# Reading a minibinder's interface with a nitrogen regulatory protein

The binder covers a mixed surface on a nitrogen assimilation regulatory protein from Fundidesulfovibrio: a partly hydrophobic stretch of helix, bordered by strands and loops rich in charged side chains.

Target sequence, possibly one domain of the protein: MATAASNPPTVILADRNRHIRELLAREFAREGYAVKGCGLGREAALLAAAEGDILVVDGELPDMDAGRVVSEVRRVRPGLPVAVYAHEEDEARPCLGQPMVFYVPKRDDPAGLVKAVLEALRARPTGPAG

Starting binder, 67 residues: QHNFDDFRERDFSRYARSEILKALLKILEKLRKEYKKADPPDQKPIRELMDDLYLLILEVAMAFRNQ

Co-folded model of the target and the binder:
Amino acid sequence: MATAASNPPTVILADRNRHIRELLAREFAREGYAVKGCGLGREAALLAAAEGDILVVDGELPDMDAGRVVSEVRRVRPGLPVAVYAHEEDEARPCLGQPMVFYVPKRDDPAGLVKAVLEALRARPTGPAG
Amino acid sequence: QHNFDDFRERDFSRYARSEILKALLKILEKLRKEYKKADPPDQKPIRELMDDLYLLILEVAMAFRNQ
């Protein structure tokens, strides 16, 4: 039987605001997730291409929008779930035609984002996809 | 002891959270509209204010949730 304990799922969290990243990272950590944060889209694309179980990306980063980040990641990891965390859906619209991309609205509590991440991770294929 | 104070604090927290958050969210919506109307050089300071406001919204929401 495989070991029951493994490394916690890792969230790549990209938001330009360090304080928002720190707050959200605490919320994810309370739920048992590991978090790797970054403030730039180029950093998000590199991190998510190399590691992580889900990318949570702000709709607009200082150097690129979420659509570009997603496009770069998809070249290497087409099955990686992506949650675009934005003030309204039209910030995420360029990405939403792609598989495993979800819009999560910025709301008055972070529980909605944490729930969306959990649901996205449960929906991904559990076996190796390639 | 302090059962009365505990009850009042919880009730005030729910009320204050709801009213404060509604007001802050209305301000955020107005900033978002200003952001979309602004020329690109003016967008950065508006976006920074939106980020600061959203951080405040999160802090208010979480401070009164109390675990």

All structures and binding outcomes here come from computation, not measurement. Substitutions are always in the binder, and each mutant is made from and compared with the reference, the best design so far.

## 1. Y54F

Tyr54, in the binder's second helix, lies against target Tyr85, His87, Lys106 and Arg107, hydrogen bonding to Tyr85 and the Arg107 backbone. Is Y54F better, worse or a tie?

The prediction is a tie, so the reference stays. Phenylalanine loses both hydrogen bonds but still meets Tyr85, His87 and Lys106, suggesting that the hydroxyl is dispensable.

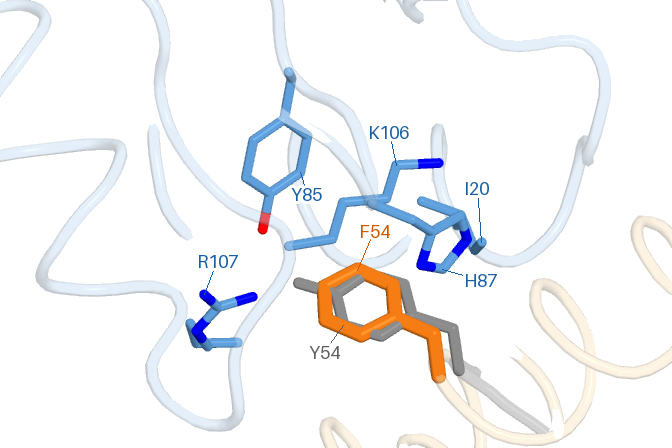
Y54F near target Tyr85, His87, Lys106 and Arg107, with the old side chain gray, the new one orange and target residues blue. Dashes in these pictures mark polar contacts in a single prediction; the text goes by what most predictions agree on, which may be fewer bonds.

## 2. D51V

Asp51, in the second helix, forms a salt bridge with target Arg16 and sits near the like-charged target Asp58. Would D51V make the complex more or less stable?

Far less stable, by prediction. The mutant has no reliable placement on the target. Valine removes a possible repulsion, but apparently cannot replace the carboxylate's polar interactions.

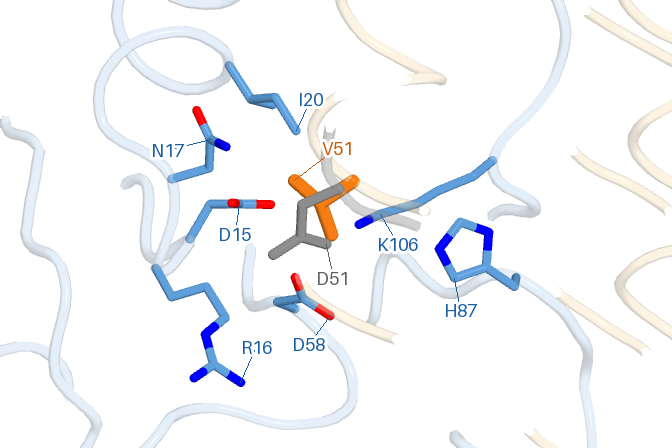
D51V overlaid on the reference pose, near target Arg16, Asn17 and Asp58.

## 3. D51M

Methionine offers a longer, flexible replacement for the same aspartate beside target Arg16. Might D51M bind more poorly?

Yes, poorer binding is expected, again without a dependable pose. Valine's branching is therefore unlikely to be the whole problem, since both substitutions remove the charge.

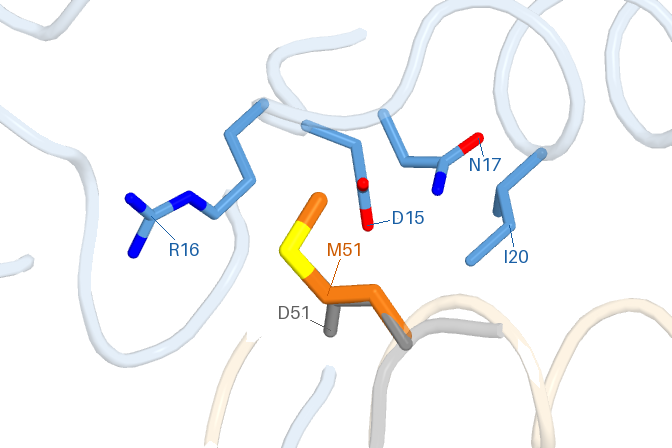
D51M overlaid on the reference pose, near target Asp15, Arg16, Asn17 and Ile20.

## 4. Y35K+Y54F+L55H

Tyr35, in the first helix, hydrogen bonds to target Glu60. Tyr54 sits by target Tyr85 and His87, and its neighbor Leu55 touches target His19 and Ile20. Does this triple mutant come out better, worse or tied?

Far better, in the prediction, and it becomes the reference. Lys35 only grazes Glu60, Phe54 adds Ile20 to its contacts, His55 keeps His19, and binder Glu59 now reaches target Leu23. Y54F alone ties, so the gain probably involves the other substitutions or the combination, but none can be singled out.

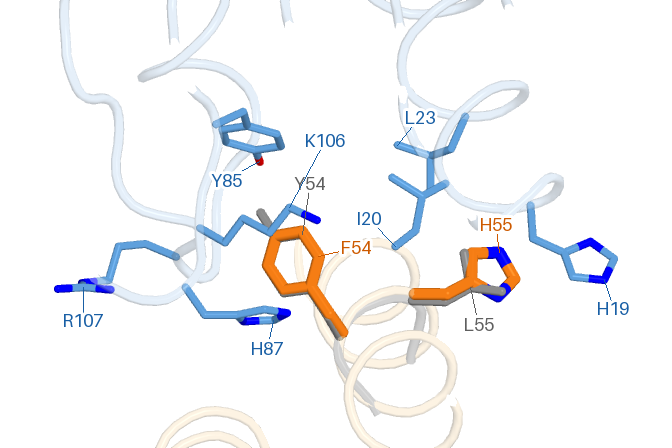
Y54F and L55H among target His19, Ile20, Leu23, Tyr85 and His87.

## 5. E48Q

Glu48, in the second helix, only brushes target Arg16. With E48Q, does the complex gain or lose stability?

It is predicted to lose stability. Glutamine brushes Arg16 too, while binder Asp51 now lies near the like-charged target Asp15. Glutamate may attract the arginine even without close contact.

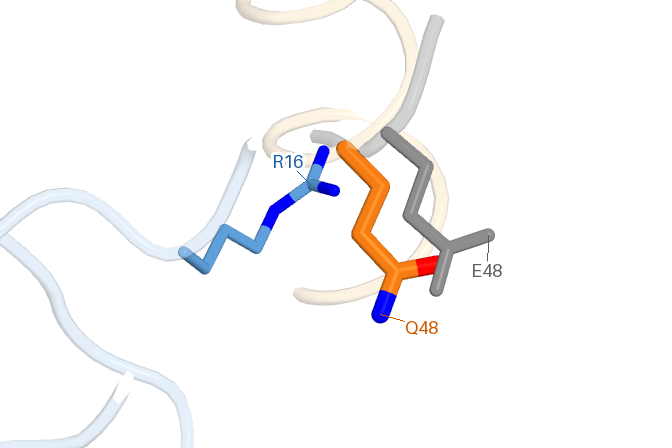
E48Q beside target Arg16.

## 6. Q1G

Gln1, at the binder's amino terminus, has no lasting contact with the target. Should Q1G weaken binding?

No, predicted binding is similar, and the reference stands. Glycine is equally uninvolved in the interface.

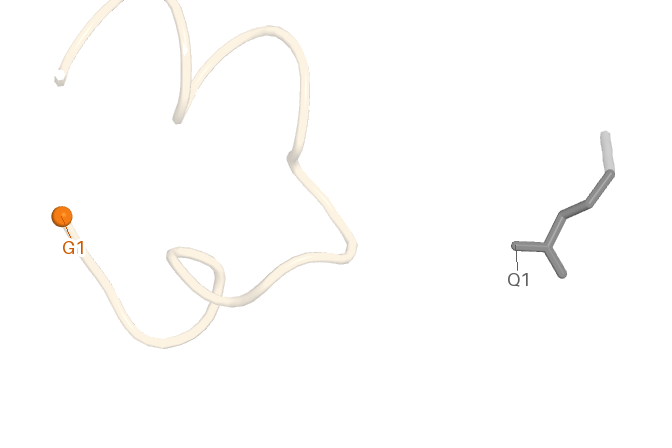
Q1G, with the old binder overlaid on the new pose and no target residue close enough to draw.

## 7. L28F+R47Y+M62R

Leu28, in the first helix, grazes target His87. In the second, Arg47 touches His87 and forms salt bridges with target Asp58 and Glu60, despite nearby target Arg16 and Lys106. Met62 rests against target Leu23, Glu27 and Pro110. Is the combination better, worse or level?

The computed result is far worse, with no trustworthy pose. Losing Arg47's salt bridges is a plausible cause, but a bulkier residue at 28 or a charge at 62 could also contribute.

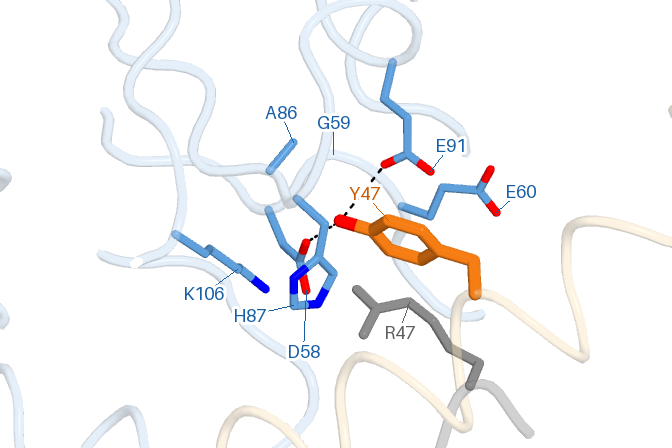
R47Y near target Asp58, Glu60, His87 and Lys106.

## 8. D51N

In the present reference, Asp51 touches target Asn17 and remains near target Asp58. Asparagine has nearly the same shape without the charge. Would D51N stabilize or destabilize the complex?

The model predicts a large loss of stability and cannot place the binder with confidence. Together with valine and methionine, this points to the carboxylate itself, although this reference shows no salt bridge from it to target Arg16.

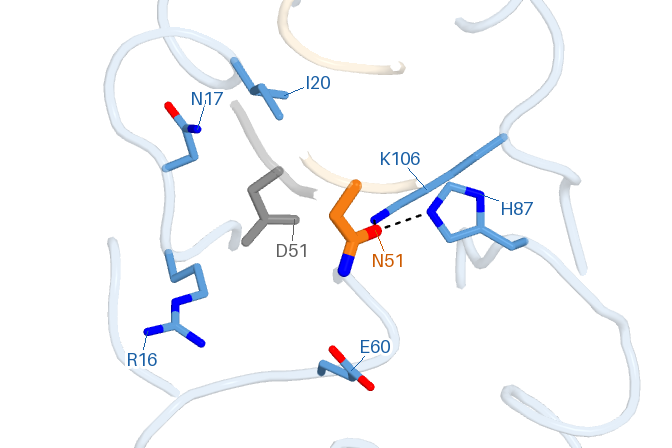
D51N near target Arg16, Asn17, Ile20 and His87.

## 9. L21M

Leu21, in the first helix, leans against target Asp108. Might L21M be expected to bind more poorly?

No, it is predicted to bind better and becomes the reference. Methionine touches the same residue, so the contacts do not explain the gain. Its flexibility may allow an easier fit against this loop.

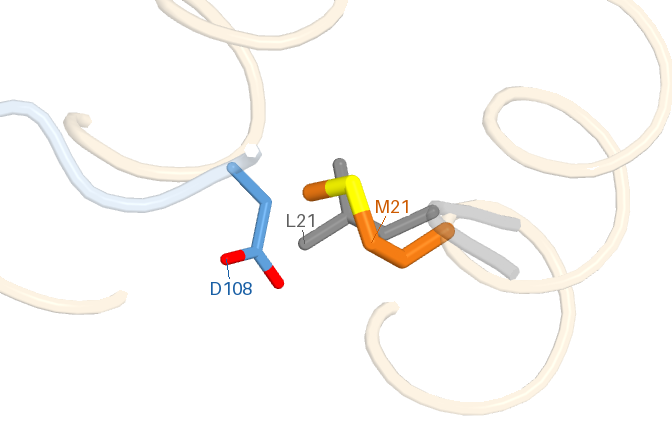
L21M beside target Asp108.

## 10. M62V

Met62, late in the second helix, contacts target Leu23, Glu27 and Pro110. Is M62V an improvement, a setback or a tie?

A predicted improvement, and it is carried forward. Valine only skims those residues, while binder Arg47 gains a hydrogen bond to the backbone of target Glu60. Less bulk here may let the helix settle more favorably.

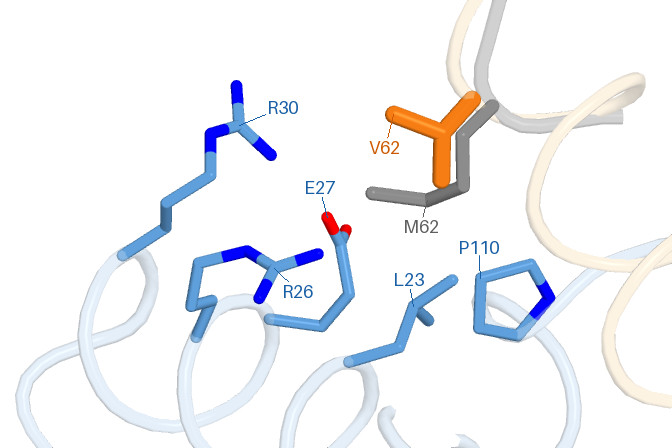
M62V near target Leu23, Glu27 and Pro110.

## 11. L25K

Leu25, in the first helix, makes glancing contact with target Asp108. Would L25K leave the complex more or less stable?

About equally stable in the model, so leucine stays. Lysine grazes target Arg107 instead of pairing with Asp108, and binder Arg47 adds a salt bridge to target Glu91 without evident benefit.

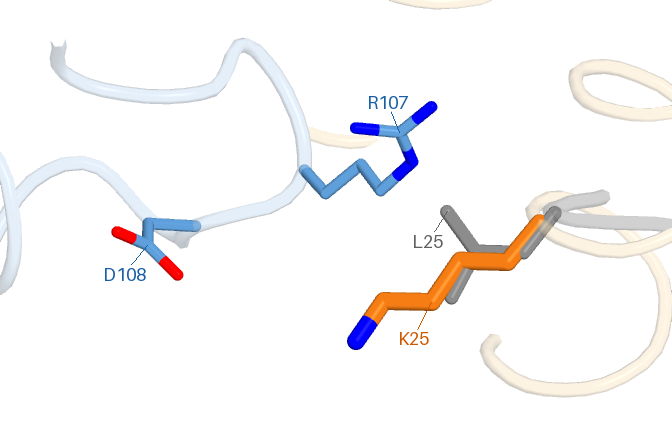
L25K near target Arg107 and Asp108.

## 12. L58V

Binder Leu58, in the second helix, sits against target Leu23 and Pro110. Could L58V weaken binding?

Yes, far poorer binding is expected. Valine keeps both partners, but binder Arg47 loses its contact with target Arg16 and its hydrogen bond to the target's Glu60 backbone. A shorter side chain, branched near the backbone, probably fills this hydrophobic patch less well.

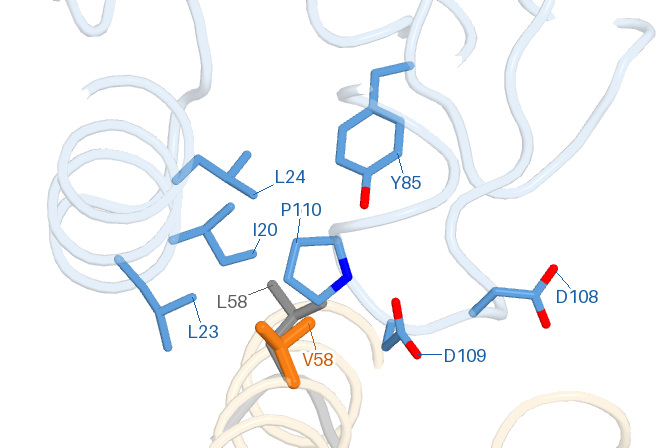
L58V among target Ile20, Leu23, Leu24 and Pro110.

## 13. R17N

Binder Arg17, in the first helix, makes no persistent target contact. Does R17N win, lose or tie?

It ties in the prediction and is not kept. Asparagine also stays clear of the target, so this charge seems to matter little.

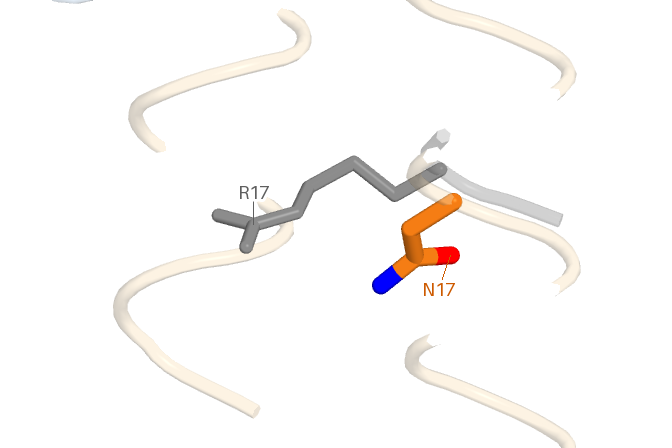
R17N, with no target residue near enough to show.

## 14. D5A+L25K+E34Q

All three positions lie in the first helix. Asp5 and Glu34 do not engage the target, while Leu25 grazes target Asp108. Do these substitutions raise or lower the complex's stability?

Predicted stability is about the same, and the reference holds. Ala5 and Gln34 remain uninvolved, but this time Lys25 forms a salt bridge with Asp108. A peripheral ion pair may barely repay the cost of displacing water.

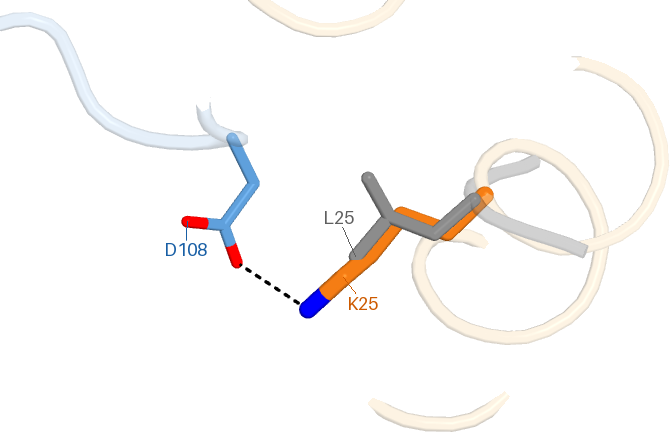
L25K beside target Asp108.

## 15. E59M

Glu59, in the second helix, touches target Leu23 and forms a salt bridge with target Arg26. Might E59M bind less well?

No, binding is expected to be similar, and glutamate stays. Methionine loses the bridge and only brushes Leu23, suggesting that this ion pair contributes little.

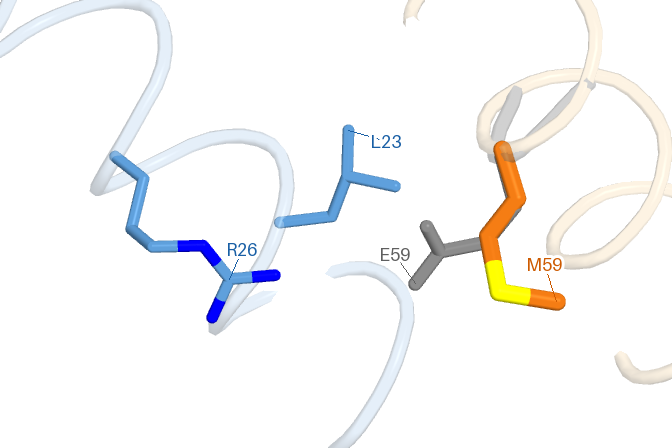
E59M near target Leu23 and Arg26.

## 16. K22A

Lys22, in the first helix, has no regular partner on the target. Is K22A better, worse or even?

The prediction is even, leaving the reference unchanged. Alanine suits a helix but adds no target contact.

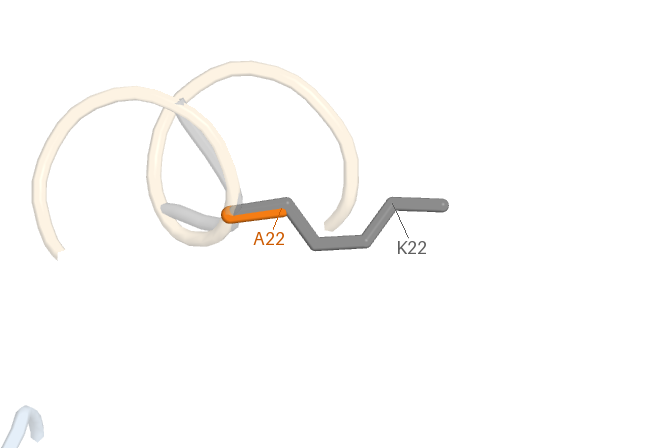
K22A, with no target residue within drawing range.

## 17. E9F

Glu9, early in the first helix, lies outside the interface. Would E9F make the complex more or less stable?

Neither, by prediction, and it is not adopted. The aromatic ring finds no lasting partner on the target.

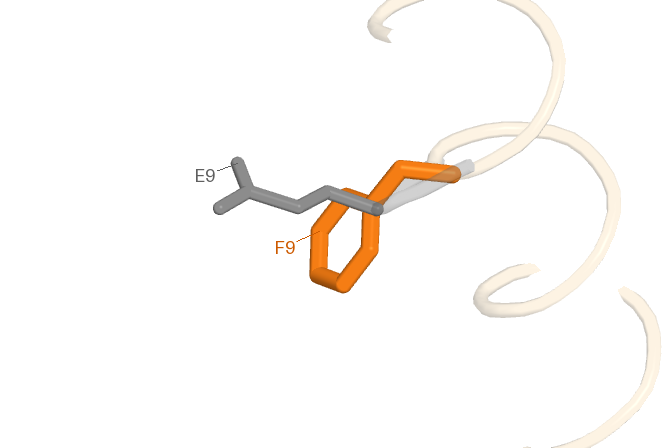
E9F, with no target residue nearby to display.

## 18. L58T

Threonine puts a small polar side chain where binder Leu58 meets target Leu23 and Pro110. Is L58T likely to bind more poorly?

Yes, the model expects poorer binding. Both contacts survive, but binder Met21 leaves target Asp108, and binder Lys35 loses the salt bridge it has by now formed with target Glu60. Nonpolar valine also loses, so the shared short, branched shape is a likelier cause than polarity.

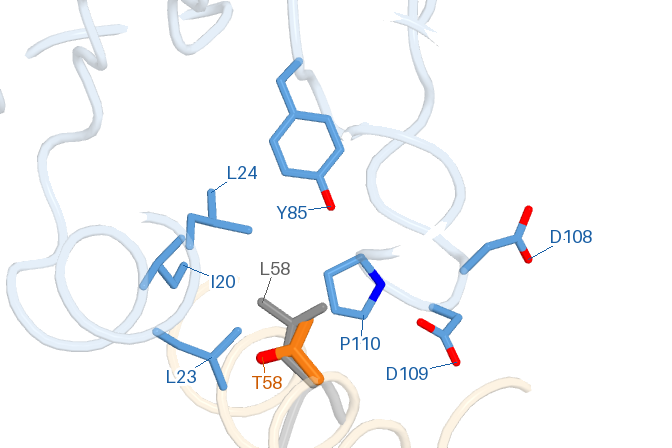
L58T among target Ile20, Leu23, Leu24 and Pro110.

## 19. D51M+F54Y+I57L

Along the second helix, Asp51 now touches target Asn17 and Ile20 and hydrogen bonds to target His87. Phe54 nestles among target Ile20, Tyr85, His87, Lys106 and Arg107, and Ile57 meets target Asp108. Is this mutant better, worse or tied?

Far worse, as computed, and the binder shifts position. Met51 touches target Arg16, Tyr54 regains its hydrogen bond to Tyr85 but loses Ile20 and Arg107, and Leu57 only skims Asp108. Binder Arg47 also loses its bridge to target Asp58. D51M is a suspect given its earlier result, though its share is not isolated here.

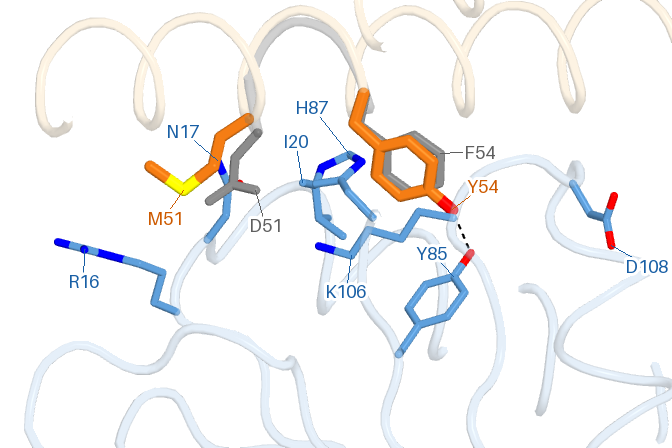
D51M and F54Y near target Arg16, Ile20, Tyr85 and His87.

## What this target wants

The best design carries L21M+Y35K+Y54F+L55H+M62V. It is predicted to bind far better than the start, with a confidently modelled interface.

Final binder: QHNFDDFRERDFSRYARSEIMKALLKILEKLRKEKKKADPPDQKPIRELMDDLFHLILEVAVAFRNQ

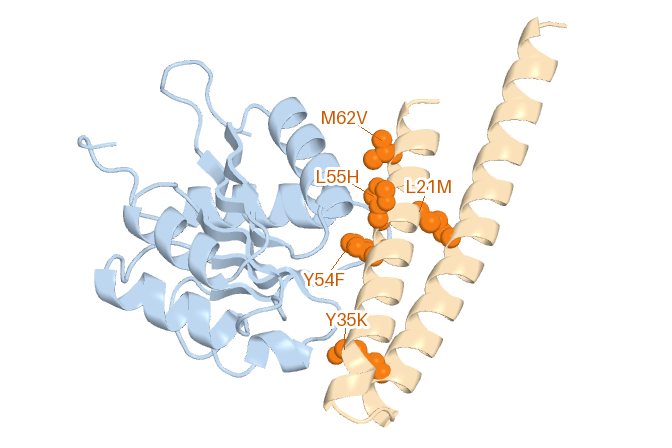
The final complex, with the target pale blue, the binder pale orange and side chains that differ from the start as orange spheres.

The predictions favor an interface carried by the binder's second helix. Keep aspartate at 51, by target Asn17 and His87, and leucine at 58, against target Leu23 and Pro110. Between them, an aromatic ring at 54 fits beside target Tyr85 and His87 and needs no hydroxyl. Glutamate is preferred to glutamine at 48, and valine to methionine at 62. Arg47 pairs with target Asp58 and Glu60 and looks worth keeping, though it is never changed alone.

The first helix adds support, with methionine preferred to leucine at 21 and binder Arg32 and Lys36 pairing with target Glu88. Lys35 and the second helix's His55 are supported only as part of a combination.

The predictions argue against neutral residues at 51 and short, branched ones at 58, and they show little to gain from extra peripheral salt bridges or substitutions away from the interface.